# Design review: an antibody Fv against UPF0213 protein SH2523

The binder covers a largely helical surface of UPF0213 protein SH2523 from Staphylococcus haemolyticus, along with adjoining strand and loop residues. Tyrosines sit there among lysines, arginines and glutamates.

Target sequence: MAKHYVYIVKCKDNSLYTGYTTNVEARIATHNAGKGAKYTKTRRPVVLVYQEMFSSKSEAMRREYEIKTFSRQQKLKMIEER

Starting Fv: VH: QVQLQQWGAGLLKPSETLSLTCAVYGGSFDDARWSWIRQPPGKGLEWIGEIDADGSTNYNPSLKSRVTMSVDTSKNQFSLKVSSVTAADTAVYFCARKEEPDDRLDVWGKGTTVTVSS VL: QSVLTQPPSASGTPGQRVSISCSGSSSNIGRGHVWWYQQLPGTAPKLLIFTNNKRPSGVPDRFSGSKSGTSASLAISGLRSEDEADYYCAAVDLKLFAFVFGTGTKVTVL

The predicted pose of the binder on its target:
């Protein structure tokens, strides 16, 4: 069964970046190698601070859409409650 | 520096399939999502859908049954097909880059006019 | 019906302030962010405001955005003739799981 993840990284400037992947460890390494998103390339290093696993891609992508609507404070509260 | 160039057939008969292609120059294809938006004459913008480099799509529910998007990563291109067109599909069609993390449509193609004859 | 509703037109004289409303719902503006796009005649849209009130580089500070509850507003202060354009709000709707544009507002400079 393929695993699907929504994750949040904290960037060097303390900003939060939300993404989707099937392999969190590999995706974080891609970000830190400067081969990830445009946003994270200039804000390295990034550190994983949240992940959530789903059994379907559509559920993960819907959750990613939802998390991207959250304020910074809502994201920080979510990260603390893990 | 990222530029989008789009092309495709501009005149269609009813029931035909609309097919458009957008090529990405001057940037990474793999680190964004790619969108199609249309605008009927004298009307507003309608988001059609988006696709990422691995082919995962999200479509406007009102169009989902007739829309297919695809990518060709070897050419840095993405494409739109709309089946069973009618006069209501007459519009200018734009491709655009959706830039993360704030999901802004920050680079747009110049548009392709598609007319469906009556 | 349209998910995000804007007045069809707005006008002002040079130097005036013009505001454009965008009315949404709890499934879009009430939960998330608003973008604004400017479309000059005969051209593709251009990003004007992102994440409610932020301006991309190159957009003058006389353009400002805000949101409250389920509605958003774009203000143009110091109106200029080059501001004559169509303006669209946009948001993600979490019931549709879709990006949606507002109905559009034509701004005329008198």

All structures and binding outcomes here come from prediction, and none has been measured. HC and LC mark the binder's heavy and light chains, and residues without either label belong to the target. Numbering is sequential along each chain and follows no antibody scheme.

At the start, HC Asp31, HC Arg33 and HC Asp103 form salt bridges with Lys41, Glu64 and Lys68, respectively, while HC Pro101 rests against Tyr17 and Tyr39. The light chain lies along the helix bearing Arg62, Tyr65 and Glu66. Each round modifies the incumbent, the best design so far, and is judged against it.

## Round 1: HC Arg33→His and LC Leu94→Lys

On a quick computational pass, HC Arg33→His with LC Leu94→Lys seems to hurt binding badly, and the incumbent stays. HC Arg33 in CDR-H1 pairs with Glu64, and LC Leu94 in CDR-L3 lies against Tyr65, Glu66 and Thr69. The variant cannot be placed reliably on the target, so its contacts are unknown, and neither substitution can be blamed alone.

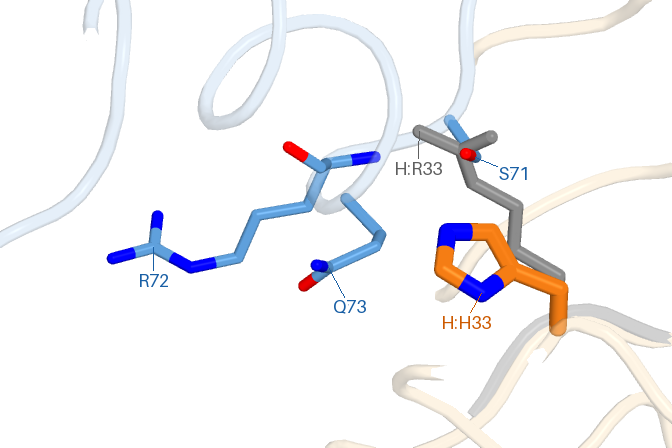
HC Arg33→His near Ser71, Arg72 and Gln73, with the old binder laid onto the new pose, the old side chain gray, the new one orange and target residues blue. Dashes in these pictures mark polar contacts in a single prediction; the text counts only contacts that most of the models share.

## Round 2: LC His33→Arg

Applied to this binder, LC His33→Arg is predicted to be neutral and is not kept. This CDR-L1 histidine only grazes Lys68, Thr69 and Phe70. Arginine rests against Lys68, but the meeting of positive charges may offset the added contact.

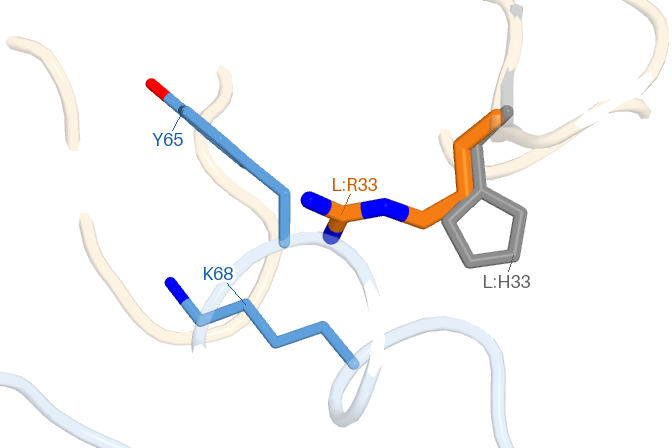
LC His33→Arg beside Tyr65 and Lys68, with the old binder laid onto the new pose.

## Round 3: HC Asp30→Ser and HC Pro101→Phe

Relative to the incumbent, HC Asp30→Ser with HC Pro101→Phe is predicted to favor complex formation, and both carry forward. In CDR-H1, serine hydrogen-bonds to the Lys35 backbone, where aspartate has no lasting contact. In CDR-H3, phenylalanine lies against Tyr39, whereas proline meets Tyr17 as well. The HC Glu100 backbone also gains a hydrogen bond to Lys68. Either substitution, or both, could supply the benefit.

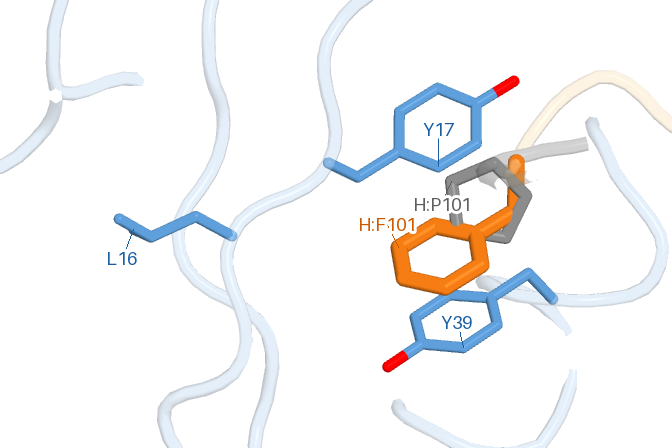
HC Pro101→Phe beside Leu16, Tyr17 and Tyr39.

## Round 4: HC Asp103→Trp

For HC Asp103→Trp, predicted binding is steady, so the incumbent stays. This CDR-H3 position trades its salt bridge with Lys68 for packing against Glu64, Tyr65 and Lys68. The broad indole ring plausibly repays the lost charge pairing.

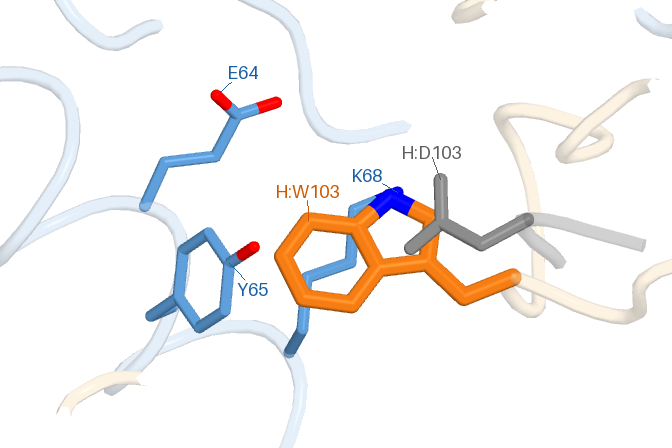
HC Asp103→Trp with Glu64, Tyr65 and Lys68.

## Round 5: HC Lys98→Ile and LC Arg31→Leu

For HC Lys98→Ile with LC Arg31→Leu, the model expects binding to fall sharply, and both are dropped. HC Lys98 in CDR-H3 hydrogen-bonds to Tyr65, and LC Arg31 in CDR-L1 pairs with Glu66. Nonpolar side chains can do neither: isoleucine finds no stable contact and leucine merely brushes Thr69. The binder shifts, losing salt bridges to Lys41 and Glu64, and the cost cannot be divided between the substitutions.

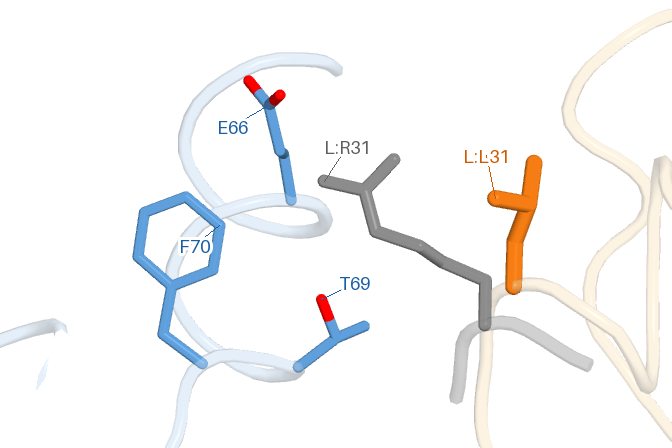
LC Arg31→Leu near Glu66, Thr69 and Phe70.

## Round 6: LC Arg31→His

Computed binding for LC Arg31→His is essentially unaltered, and arginine stays. The Glu66 salt bridge gives way to a hydrogen bond from the binder's backbone to Thr69, which suggests that this charge pair is replaceable.

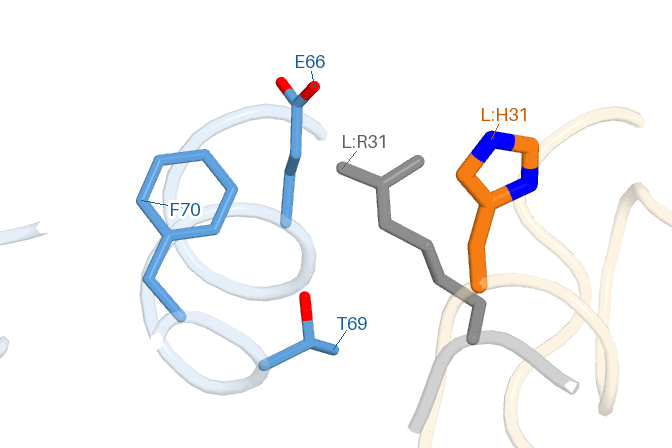
LC Arg31→His near Glu66, Thr69 and Phe70.

## Round 7: HC Asp31→Trp and HC Ser56→Val

At first pass, the prediction for HC Asp31→Trp with HC Ser56→Val looks binding-neutral, and neither is kept. Tryptophan in CDR-H1 gives up the Lys41 salt bridge, spreads over Arg27, Thr30, His31, Gly36 and Ala37, and hydrogen-bonds to the Lys35 backbone. Valine in CDR-H2 turns a glancing contact into packing against Lys57 and Met61. Losses elsewhere at Tyr65 and Glu66 may cancel these gains.

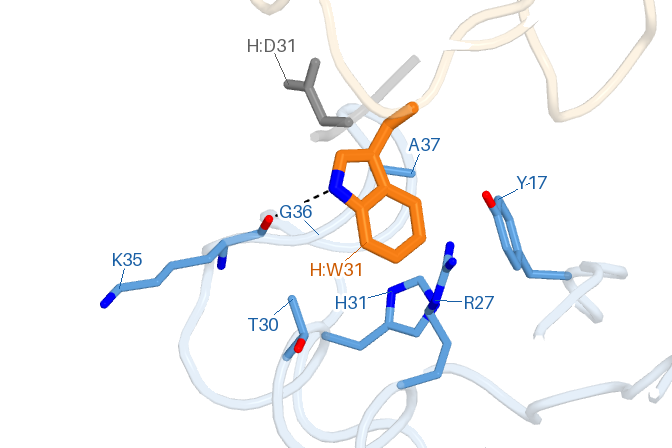
HC Asp31→Trp with Arg27, Thr30, His31, Lys35, Gly36 and Ala37.

## Round 8: HC Phe101→Leu

In this binder, HC Phe101→Leu is predicted to be probably detrimental, so phenylalanine stays. Leucine touches Tyr17 as well as Tyr39, but the binder moves and HC Asp31 loses its hold on Ala37 and Lys41. A flat ring may seat the loop better than a branched side chain.

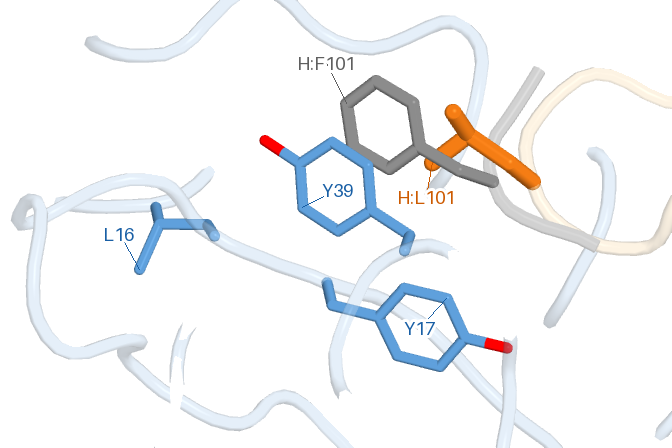
HC Phe101→Leu beside Leu16, Tyr17 and Tyr39.

## Round 9: HC Arg33→Asn and HC Glu50→Leu

Against the incumbent, HC Arg33→Asn with HC Glu50→Leu seems to leave modelled complex formation unaffected, and neither is adopted. The Glu64 salt bridge disappears, as does the hydrogen bond from HC Glu50 in CDR-H2 to Tyr65, and neither replacement engages the target consistently. New contacts, including a backbone hydrogen bond from LC His33 to Tyr65, may compensate.

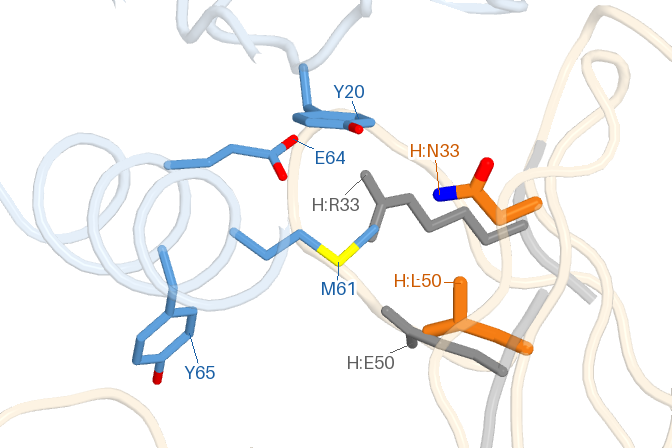
HC Arg33→Asn and HC Glu50→Leu with Tyr20, Met61, Glu64 and Tyr65.

## Round 10: LC Arg31→Ile

For LC Arg31→Ile, predicted binding is level, and the incumbent remains. Like histidine, isoleucine exchanges the Glu66 salt bridge for a backbone hydrogen bond to Thr69, while LC Trp35 gains contact with Tyr65. A nonpolar side chain thus appears tolerable here.

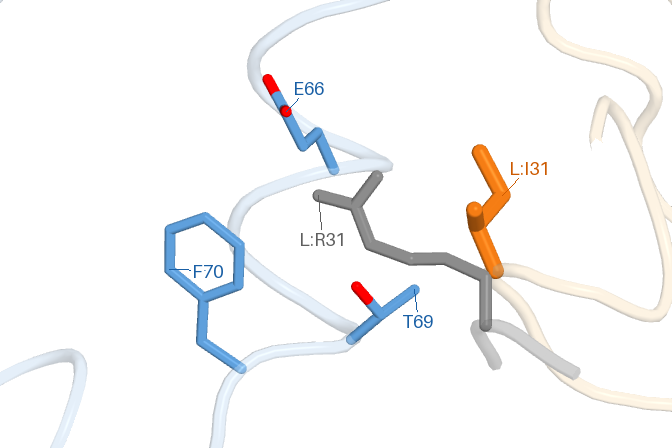
LC Arg31→Ile near Glu66, Thr69 and Phe70.

## Round 11: LC Lys95→Trp

For LC Lys95→Trp, the model expects binding to hold, and lysine stays. Either side chain at this CDR-L3 position only skims Arg62, so the extra bulk finds little to cover. Salt bridges to Glu64 and Glu66 lapse elsewhere without evident net cost.

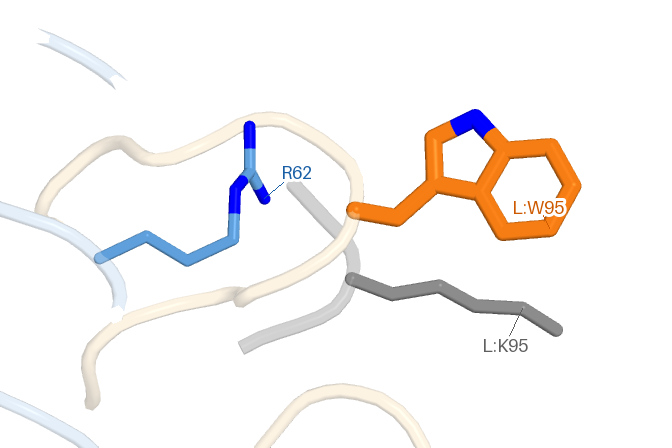
LC Lys95→Trp beside Arg62.

## Round 12: HC Arg33→Tyr

Computed binding for HC Arg33→Tyr is weaker, so arginine stays. Tyrosine scarcely reaches Glu64 and cannot form arginine's salt bridge with it. That loss is tolerated in rounds 9 and 11, however, so poor accommodation of the rigid ring may contribute.

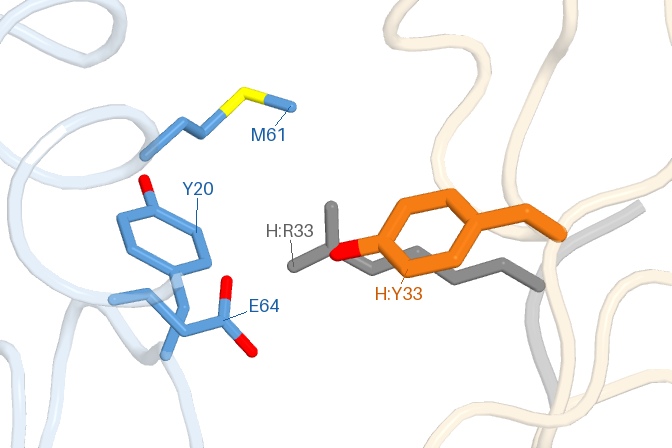
HC Arg33→Tyr with Tyr20, Met61 and Glu64.

## Round 13: LC Val92→Ile

On a quick reading of the prediction, LC Val92→Ile seems binding-neutral, and it is not kept. Both side chains at this CDR-L3 position sit against Tyr65, and the added carbon reaches no new partner.

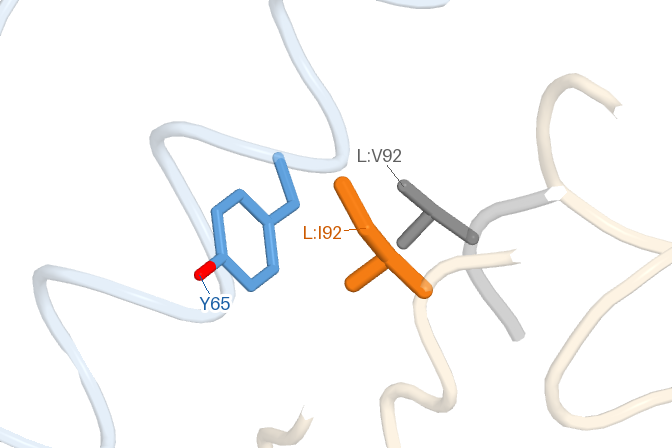
LC Val92→Ile beside Tyr65.

## Round 14: HC Phe101→Tyr

Applied to the incumbent, HC Phe101→Tyr is predicted to be slightly beneficial and carries forward. Tyrosine keeps the contact with Tyr39 and adds Tyr17. No hydrogen bond to the target appears for its hydroxyl, so fuller aromatic packing is the likelier explanation.

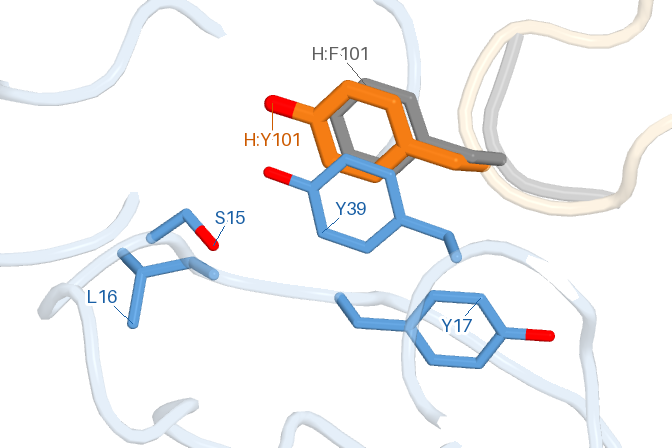
HC Phe101→Tyr with Ser15, Leu16, Tyr17 and Tyr39.

## Round 15: HC Tyr101→Val

Relative to the incumbent, HC Tyr101→Val is predicted to disfavor complex formation, and tyrosine stays. Valine retains Tyr39 but loses Tyr17, and the binder changes position. Since leucine touches both and still probably fares worse than phenylalanine, ring size and shape seem to matter beyond simple reach.

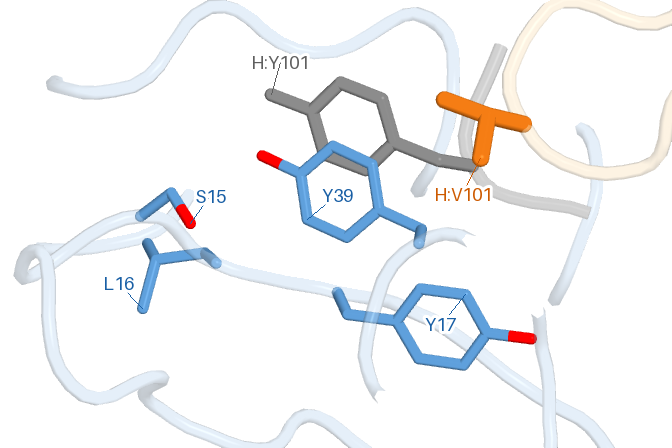
HC Tyr101→Val with Ser15, Leu16, Tyr17 and Tyr39.

## Round 16: HC Ser30→Asp and LC Arg31→Ser

For HC Ser30→Asp with LC Arg31→Ser, predicted binding is lower, and both are dropped. HC Ser30 has no persistent contact in this incumbent, whereas aspartate hydrogen-bonds through its backbone to Arg27. LC Ser31 forfeits the Glu66 salt bridge and only grazes Tyr65 and Thr69, while LC Leu94 comes away from Tyr65 and Glu66. A looser light-chain grip is possible, but the pair does not isolate it.

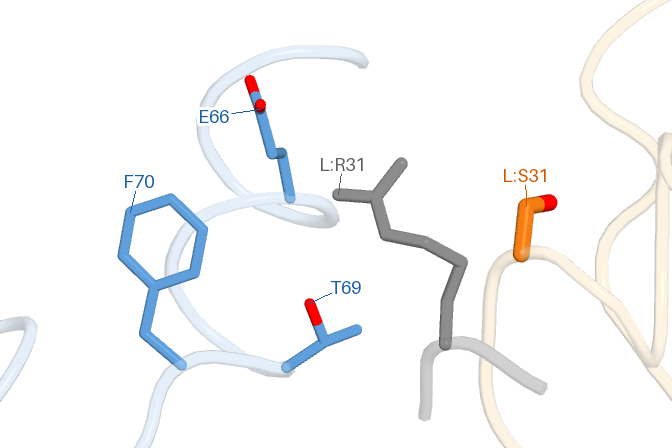
LC Arg31→Ser near Glu66, Thr69 and Phe70.

## Round 17: LC Phe97→Val

For LC Phe97→Val, the model expects binding to rise substantially, and the variant becomes the incumbent. Phenylalanine in CDR-L3 lies against Arg62 and Tyr65; valine keeps both and adds Met61. That a smaller residue reaches further along the helix suggests the ring hinders a close fit.

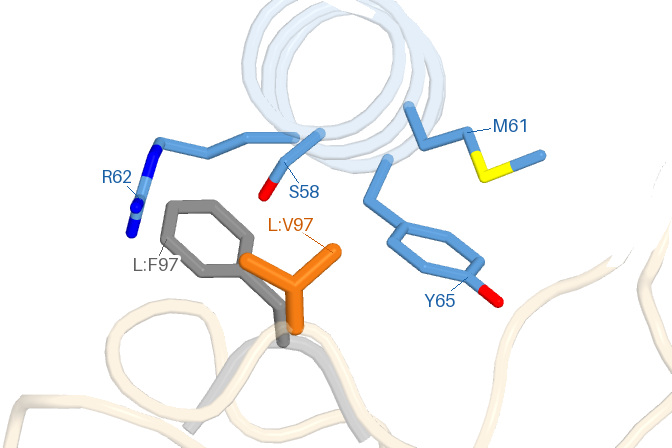
LC Phe97→Val with Ser58, Met61, Arg62 and Tyr65.

## Round 18: HC Ser30→Asp

Computed binding for HC Ser30→Asp alone is about the same, and serine stays. In this incumbent, serine hydrogen-bonds with Arg27 and the Lys35 backbone, while aspartate simply rests against Lys35. This tolerance points toward HC Pro101→Phe in round 3 and LC Arg31→Ser in round 16 as the influential changes, though the surrounding sequences differ.

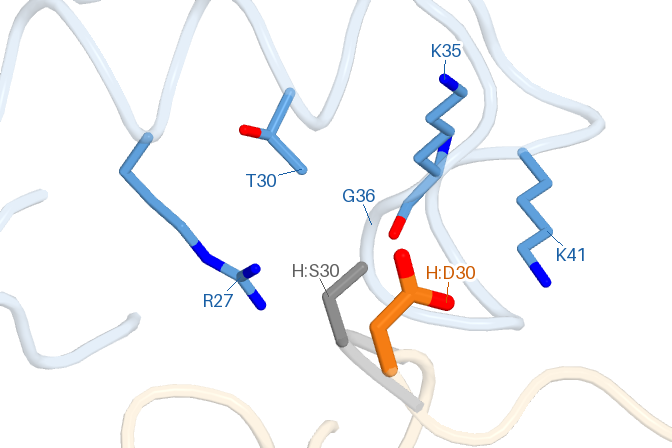
HC Ser30→Asp with Arg27, Thr30, Lys35, Gly36 and Lys41.

## Round 19: HC Thr57→Tyr

A quick computational pass on HC Thr57→Tyr suggests it is binding-neutral, and threonine stays. This CDR-H2 position keeps its backbone hydrogen bond to the target's Lys57, while its side chain trades a hydrogen bond for packing against that lysine, apparently an even exchange.

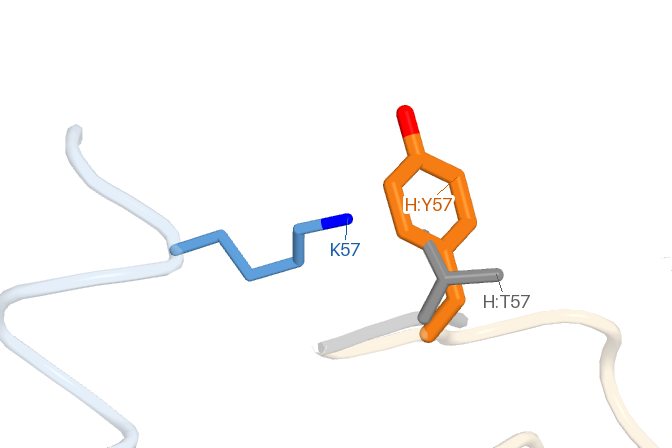
HC Thr57→Tyr beside the target's Lys57.

## The resulting design

The best design is the round 17 variant, which differs from the start by HC Asp30→Ser, HC Pro101→Tyr and LC Phe97→Val. It is predicted to bind far better than the start, with a confidently modelled interface.

Final Fv: VH: QVQLQQWGAGLLKPSETLSLTCAVYGGSFSDARWSWIRQPPGKGLEWIGEIDADGSTNYNPSLKSRVTMSVDTSKNQFSLKVSSVTAADTAVYFCARKEEYDDRLDVWGKGTTVTVSS VL: QSVLTQPPSASGTPGQRVSISCSGSSSNIGRGHVWWYQQLPGTAPKLLIFTNNKRPSGVPDRFSGSKSGTSASLAISGLRSEDEADYYCAAVDLKLVAFVFGTGTKVTVL

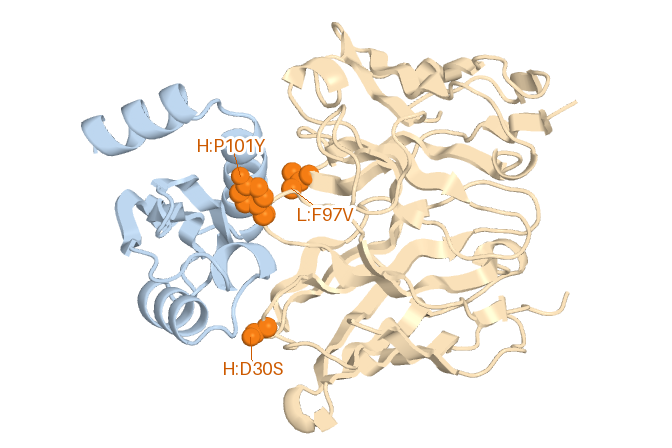
The whole final complex, with the target pale blue, the binder pale orange and side chains that differ from the start as orange spheres.

## What this target wants from a binder

The predictions favor well-fitted packing at two patches. Against Met61, Arg62 and Tyr65, LC position 97 does much better with compact valine than with phenylalanine, and LC Val92 and LC Leu94 help cover Tyr65. Against Tyr17 and Tyr39, HC position 101 does best with an aromatic ring, tyrosine slightly ahead of phenylalanine.

Polar contacts surround these patches in the favored design. HC Ser28 and HC Ser30 bond to the Lys35 backbone, HC Lys98 to Tyr65, and HC Glu100 to Tyr17. Salt bridges join HC Asp31 to Lys41, HC Arg33 to Glu64, HC Glu100 to Arg27, HC Asp103 to Lys68 and LC Arg31 to Glu66. Several appear exchangeable for other contacts, and LC position 31 accepts histidine or isoleucine.

The predictions argue against valine and probably leucine at HC position 101, tyrosine at HC position 33 and, less directly, serine at LC position 31. The largest predicted losses come from HC Arg33→His with LC Leu94→Lys and from HC Lys98→Ile with LC Arg31→Leu, so keeping LC Leu94 and HC Lys98 is prudent, although neither is tested alone. Tryptophan at HC position 31, HC position 103 or LC position 95 brings no predicted gain in the variants tried, which suggests that this surface rewards fit more than bulk.